User: A histidine sits amid the helical binding site on this target, an Lsr2 family DNA-binding protein from the Streptomyces griseus group. How does the starting minibinder meet it?

Target: MTTPPASSDRPADPTPVQTPPITVGALIAWAHAHTDRGIRRLGDQAHLALGQLRTHHHEEQELTKVAAEEAQLEERLAEVRARKAQLAPRRRTPARDYEPAAVRAWARENSIPVPAMGQIPAAVLTAWRERDAQGGAA

Starting binder: SEEDLEEVSLKEFKKVIWMVMAVFSEEQAEKMIEFVEKKGVKRVSAKEAKRLMREFFKKYGSPKLAKYLMRMVAEQIREIVREKRKQ

Structure prediction before any mutation:
Amino acid sequence: MTTPPASSDRPADPTPVQTPPITVGALIAWAHAHTDRGIRRLGDQAHLALGQLRTHHHEEQELTKVAAEEAQLEERLAEVRARKAQLAPRRRTPARDYEPAAVRAWARENSIPVPAMGQIPAAVLTAWRERDAQGGAA
Amino acid sequence: SEEDLEEVSLKEFKKVIWMVMAVFSEEQAEKMIEFVEKKGVKRVSAKEAKRLMREFFKKYGSPKLAKYLMRMVAEQIREIVREKRKQ
Repeated sequence: MTTPPASSDRPADPTPVQTPPITVGALIAWAHAHTDRGIRRLGDQAHLALGQLRTHHHEEQELTKVAAEEAQLEERLAEVRARKAQLAPRRRTPARDYEPAAVRAWARENSIPVPAMGQIPAAVLTAWRERDAQGGAA
Repeated sequence: SEEDLEEVSLKEFKKVIWMVMAVFSEEQAEKMIEFVEKKGVKRVSAKEAKRLMREFFKKYGSPKLAKYLMRMVAEQIREIVREKRKQ
């Protein structure tokens, strides 16, 4: 059984001191009241440095809270928009009565300009739908 | 001096109050910020800041370090003024 390292073999202390750590405020107050000008200056410098750190930390915490609130509001807005879309009268996308590739192939065969990609122009669709009436009657 | 009379915004003053006082008590820093907000001032000099702090301490109780805290706030306001002059 190994006991704690020999460094614990120091002279016996009469009672271990159970002092809570000095607070930063109490340390600054002690330094301000000190007779030594150098210690008073150290206290002032420590006070300002810690105050600046607390300010930065606080501002970053506030930014984190605001960013989280923004994300929650965006999520709620998206949910509201989805519900609004479900409740609005449906604007039916007409069921396609055509194959887009077939319409484009027909348009090319009939020398009708049409984009290779994207939506087929309404004028092209109208001409394609009327194709049987034009060819059959003649 | 002129630095004691040149003014900073209320936002800058509230930041200085927090920076100097929150190290000792965030509650007291928040109370002082609320106090100066209720005064309706929009700009404040280092001299006026010390006057407002004395009024706050008279009303709500003066800590042992009141003079020290007033000096530190006034000095930080003067530092803001000096920094703006370099621009």

Expert: That histidine, target H47, touches binder V20, V23, F24 and Y68. Around it, binder K15, E26 and R71 form salt bridges with target E59, R54 and D44, respectively. All structures and binding effects here are predictions, not experimental findings. Each mutant is compared with the parent sequence, the best design so far, and only favored changes are carried forward.

User: Binder F24 rests against target G25, I28 and H47, while Y68 lies against H32 and hydrogen-bonds to D44 and H47. What does F24Y/Y68N do?

Expert: The calculation disfavors it. Y24 makes no lasting contact, and N68 keeps only target H32. The added hydroxyl may suit the nonpolar patch poorly, and asparagine is probably too short to replace tyrosine.

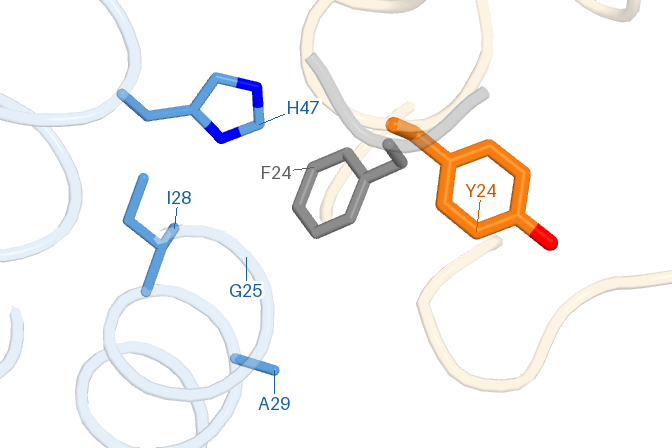
F24Y near target G25, I28 and H47, with the old side chain gray, the new one orange and target residues blue. Here and below, any dashes link polar atoms that lie close in one sampled model; some don't hold up in repeat predictions, and the text doesn't count them.

User: What about E26D/Y68W, shortening the partner of target R54 and enlarging the ring beside H32 and H47?

Expert: The predicted effect is strongly negative. The binder cannot be placed reliably, so contacts offer no explanation, though tryptophan lacks tyrosine's hydrogen-bonding hydroxyl.

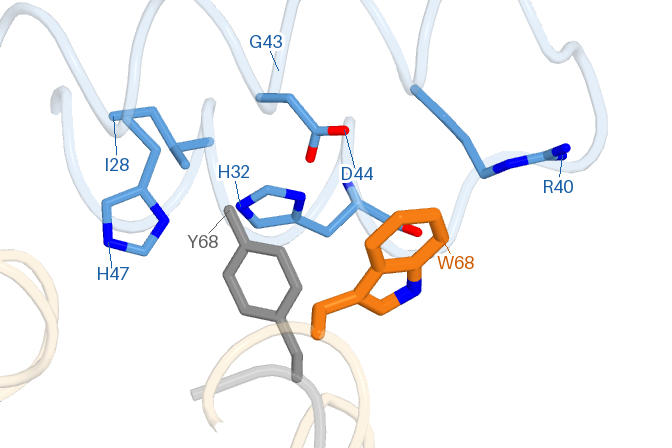
Y68W beside target H32, D44 and H47.

User: Binder K15 touches target T55 and E59, and A22 grazes R54. How does K15D/A22Y/Y68H/R71K fare, with partners of target D44 also changed?

Expert: It is strongly disfavored. D15 and K71 disengage, and H68 bonds to target H32 and D44 but leaves H47. Y22 engages target R54, while binder E26 loses its salt bridge there. Repulsion between D15 and target E59 may contribute.

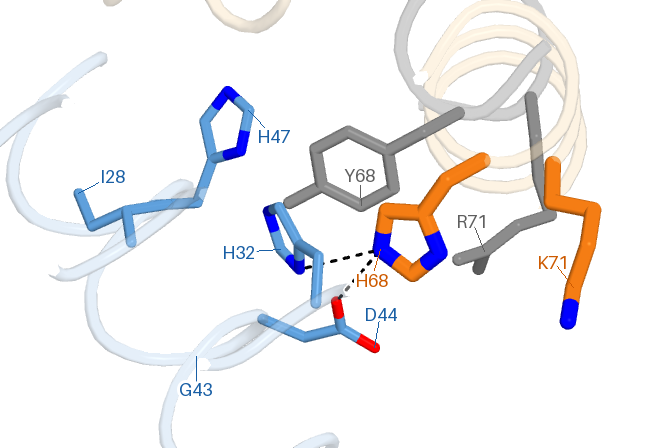
Y68H/R71K near target H32, D44 and H47.

User: Binder V23 sits against target H47, L50 and R54. What happens when it changes along with both rings at H47 and the partner of R54, in V23K/F24Y/E26W/Y68L?

Expert: The calculation weighs heavily against this mutant and finds no dependable binding arrangement. Burying lysine near target L50 could be costly, but no single change is isolated.

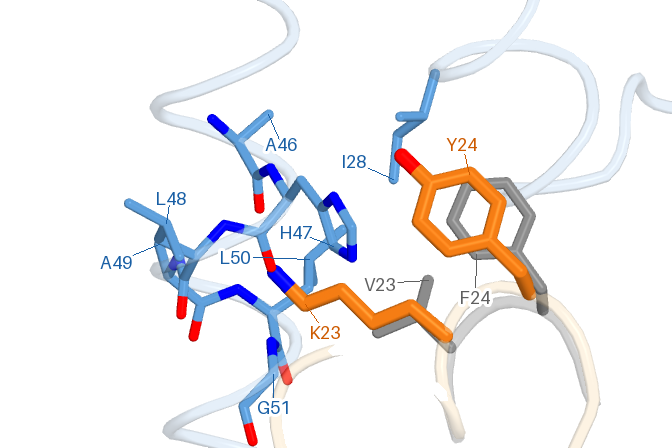
V23K/F24Y overlaid on the parent's pose, near target I28, H47 and L50.

User: Binder M19 covers target G51 and Q52, and L65, in a loop, touches A29 and H32. What of M19K/L65Q?

Expert: It has a large negative predicted effect, and the binder's position becomes uncertain. Both changes put polar groups where nonpolar packing is probably preferred.

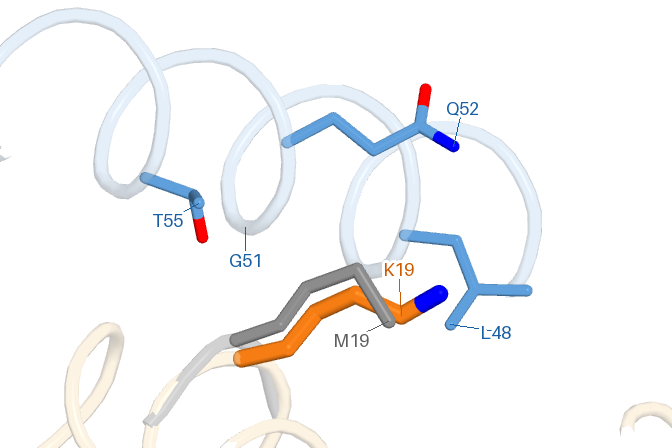
M19K near target L48, G51, Q52 and T55.

User: L65Q/M72I pairs that loop change with one in the binder's fourth helix, where M72 meets target D44 and L48. What follows?

Expert: This mutant is disfavored. Q65 only brushes target A29, and I72 hardly reaches D44 and L48, suggesting looser packing at both positions.

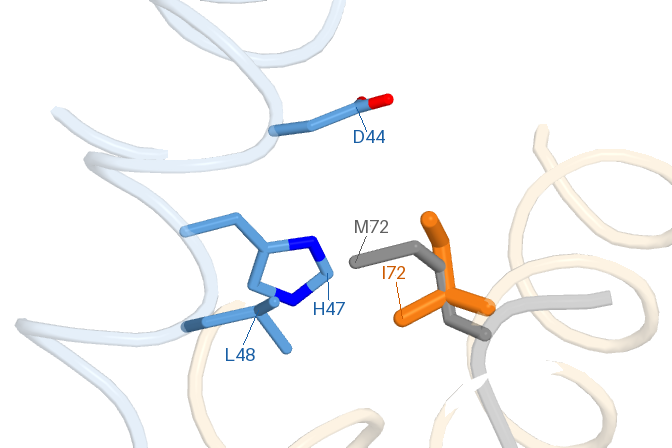
M72I beside target D44, H47 and L48.

User: And K15L/V23Y/F24V/Y68K, replacing the partner of target E59 and side chains surrounding H47?

Expert: The calculation strongly disfavors it, and no trustworthy complex emerges. Leucine cannot form a salt bridge, and reshaping so much around target H47 plausibly spoils the fit.

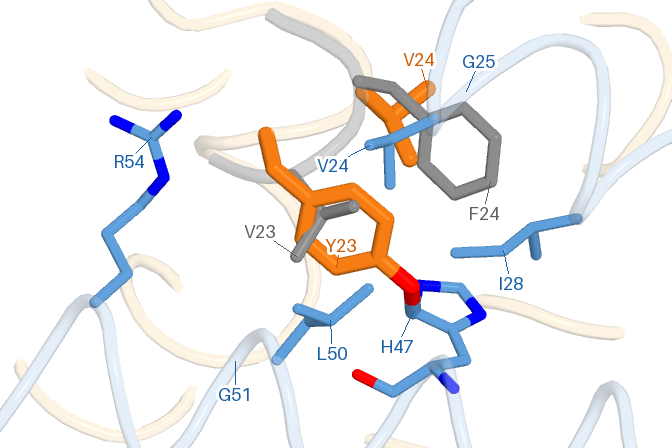
V23Y/F24V near target I28, H47, L50 and R54.

User: Binder L69 skims target H47, and Q76 leans on L48. How does K15R/E26Q/L69I/Q76L do, with the partners of target E59 and R54 changed too?

Expert: The predicted effect is strongly negative. R15 and L76 preserve their predecessors' contacts, but Q26 and I69 hold none steadily, and binder R71 loses its bridge to target D44. Removing the charge opposite target R54 may be part of the cost.

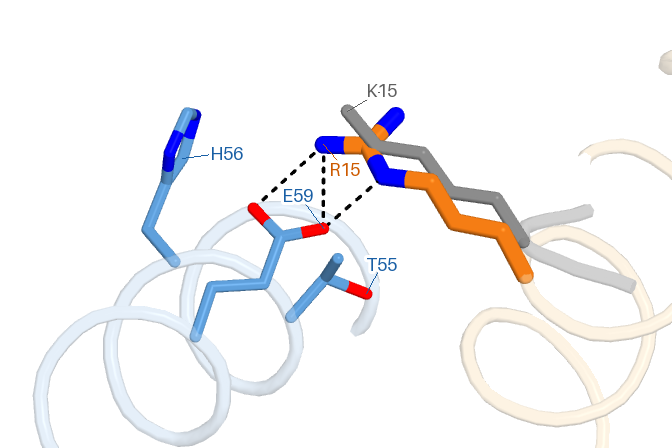
K15R beside target T55, H56 and E59.

User: V8I/L65Q changes a loop residue with no stable target contact, plus the leucine at target A29 and H32. What is predicted?

Expert: A negative effect. I8 stays out of the interface, while Q65 keeps target A29 but loses H32. That makes glutamine the likelier cause, although an effect of I8 on the fold is possible.

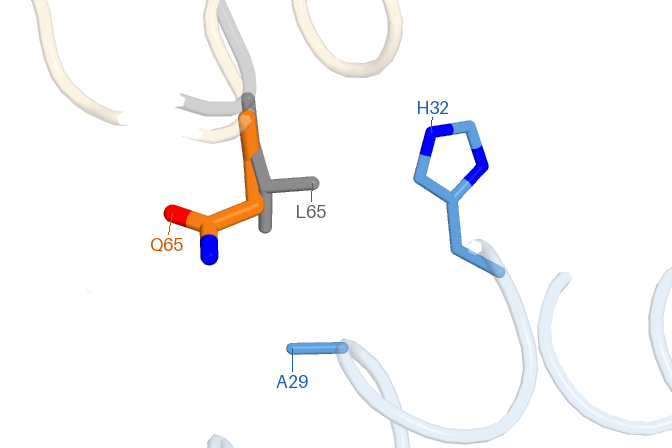
L65Q beside target A29 and H32.

User: What about F24G/Y68L, replacing both rings that flank target H47?

Expert: It is heavily disfavored, with no reliable docking. Glycine has no side chain to cover target I28, and leucine has no hydroxyl for D44 and H47, so both probably matter.

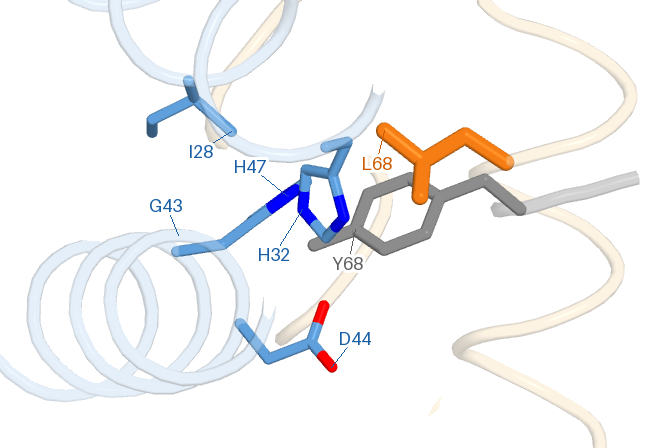
Y68L near target H32, D44 and H47.

User: M19F/R71K changes the methionine over target G51 and Q52 and the arginine paired with D44. How does it compare?

Expert: The calculation disfavors it. F19 retains its contacts, but K71 has no steady partner. Binder W18 also loses target T55 and H58, and K15 loses T55, so the rigid phenyl ring may disturb the seating of the first helix.

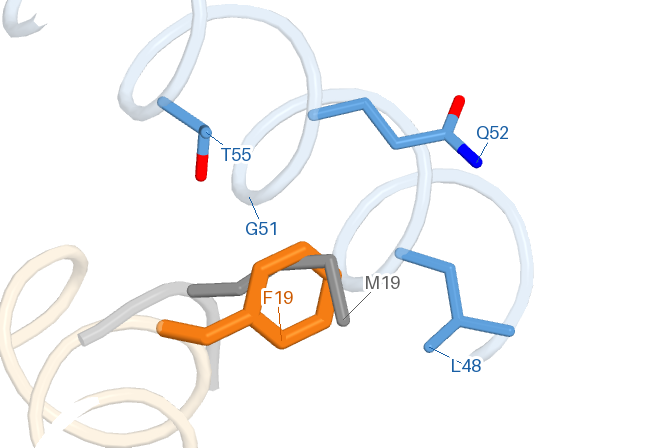
M19F near target G51, Q52 and T55.

User: What if E26S/Q76A trims the side chains that reach target R54 and L48?

Expert: The predicted effect is negative. S26 scarcely reaches R54, and A76 lets go of L48. Both seem too short, and serine also lacks the charge for a salt bridge.

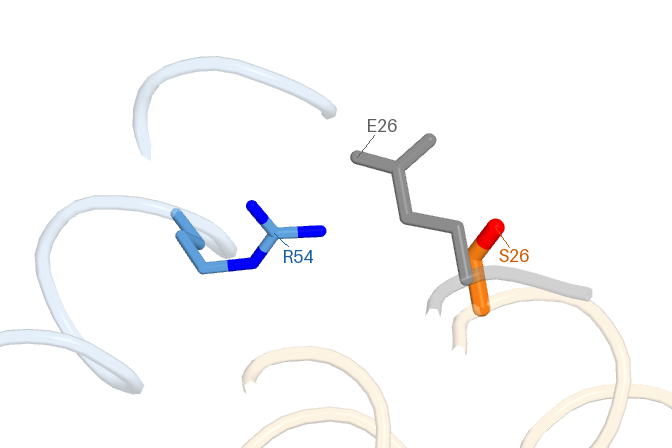
E26S beside target R54.

User: And F24R/R71K, at the ring against target G25, I28 and H47 and the bridge to D44?

Expert: This mutant is strongly disfavored, and its placement is unresolved. A charged arginine probably suits the nonpolar surface around target I28 poorly.

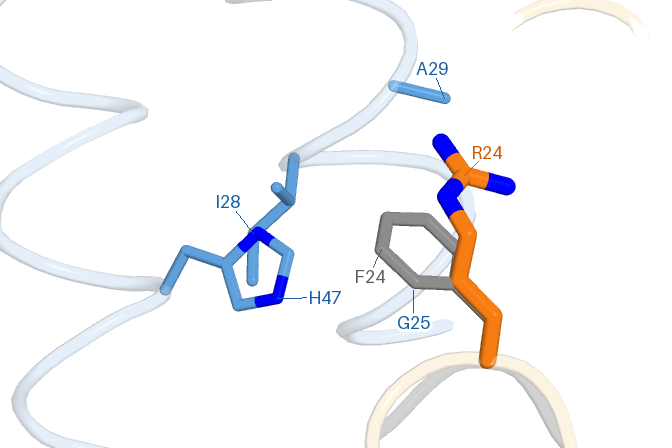
F24R near target G25, I28, A29 and H47.

User: F24V/E26Q replaces that same ring and neutralizes the partner of target R54. What results?

Expert: The prediction is negative. V24 only grazes target H47, and Q26 hydrogen-bonds to R54 in place of the salt bridge. Binder M72 gains contact with H47, apparently too little to compensate.

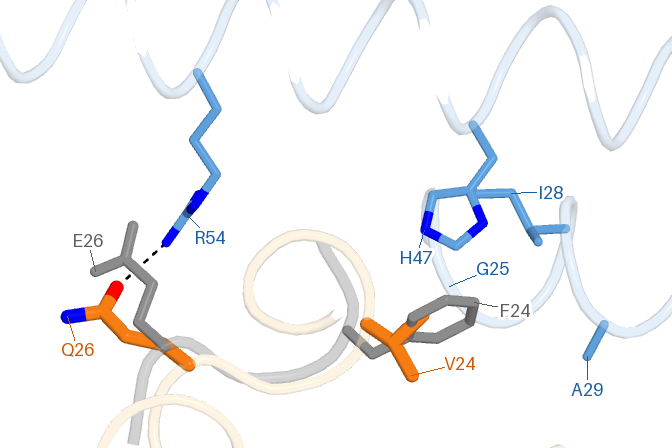
F24V/E26Q near target G25, I28, H47 and R54.

User: Binder V20 makes a backbone hydrogen bond with target H47, and K15 meets T55 and E59. What does K15R/V20M do?

Expert: It is favored by the calculation and becomes the parent sequence. R15 keeps lysine's contacts, while M20 retains the backbone bond and adds packing against target H47 and L48. Binder V23 shifts from H47 to target V24 and I28. Methionine's longer reach is a plausible reason, though neither change is tested alone.

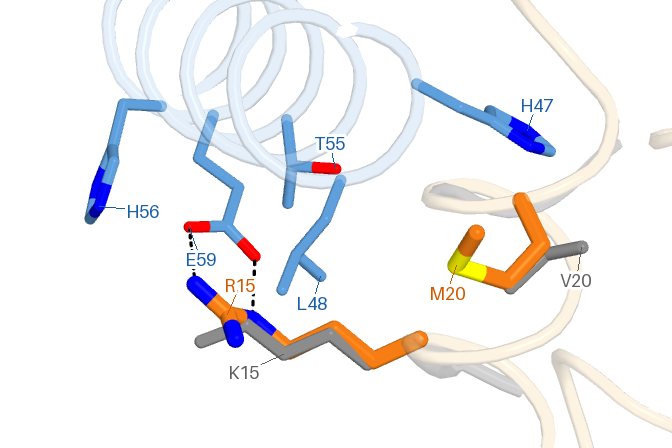
K15R/V20M near target H47, L48, T55 and E59.

User: In this parent, binder W18 lies against target T55 and H58, A22 has a backbone hydrogen bond with R54, L65 touches A29 and H32, and R71 pairs with D44. How does W18Y/A22V/L65M/R71S fare?

Expert: The predicted effect is positive, so these changes are kept. Y18 and M65 preserve the earlier contacts, and V22 packs against target R54. Binder V23 trades target V24 and R54 for L50, while S71 and M72 no longer engage D44. Better nonpolar fit may outweigh the lost salt bridge, but the credit cannot be divided.

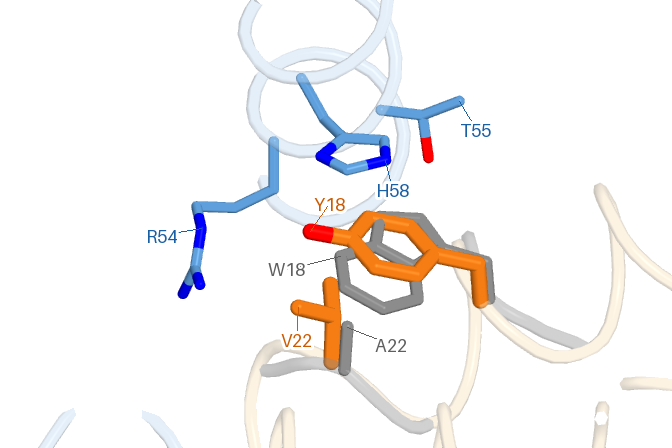
W18Y/A22V beside target R54, T55 and H58.

User: Which design is best overall?

Expert: The one carrying K15R/W18Y/V20M/A22V/L65M/R71S: SEEDLEEVSLKEFKRVIYMMMVVFSEEQAEKMIEFVEKKGVKRVSAKEAKRLMREFFKKYGSPKMAKYLMSMVAEQIREIVREKRKQ

The calculation strongly favors it over the start and predicts its interface with confidence.

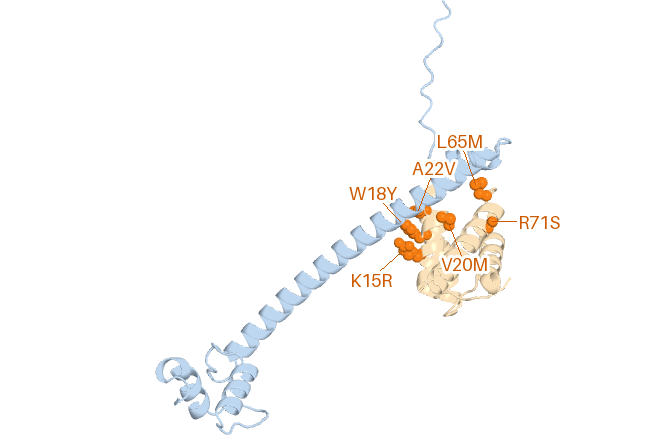
The final complex, with the target pale blue, the binder pale orange and side chains that differ from the start as orange spheres.

User: What does this target want from a binder?

Expert: The predictions favor surrounding target H47 with binder F24, which also covers G25 and I28, Y68, which also meets H32 and D44, and a long nonpolar M20 that reaches L48. They favor compact valines at binder positions 22 and 23, flexible methionine at 19, an aromatic ring at 18, and leucine or methionine at 65. At the edges, they favor a positive side chain at binder 15 opposite target E59 and glutamate at 26 opposite target R54, while the salt bridge from binder 71 appears dispensable.

They argue against replacing binder F24 or Y68, even with other aromatics, putting polar groups at 19 or 65, and shortening or neutralizing E26. Every mutant combines changes, so these preferences for individual positions remain inferences.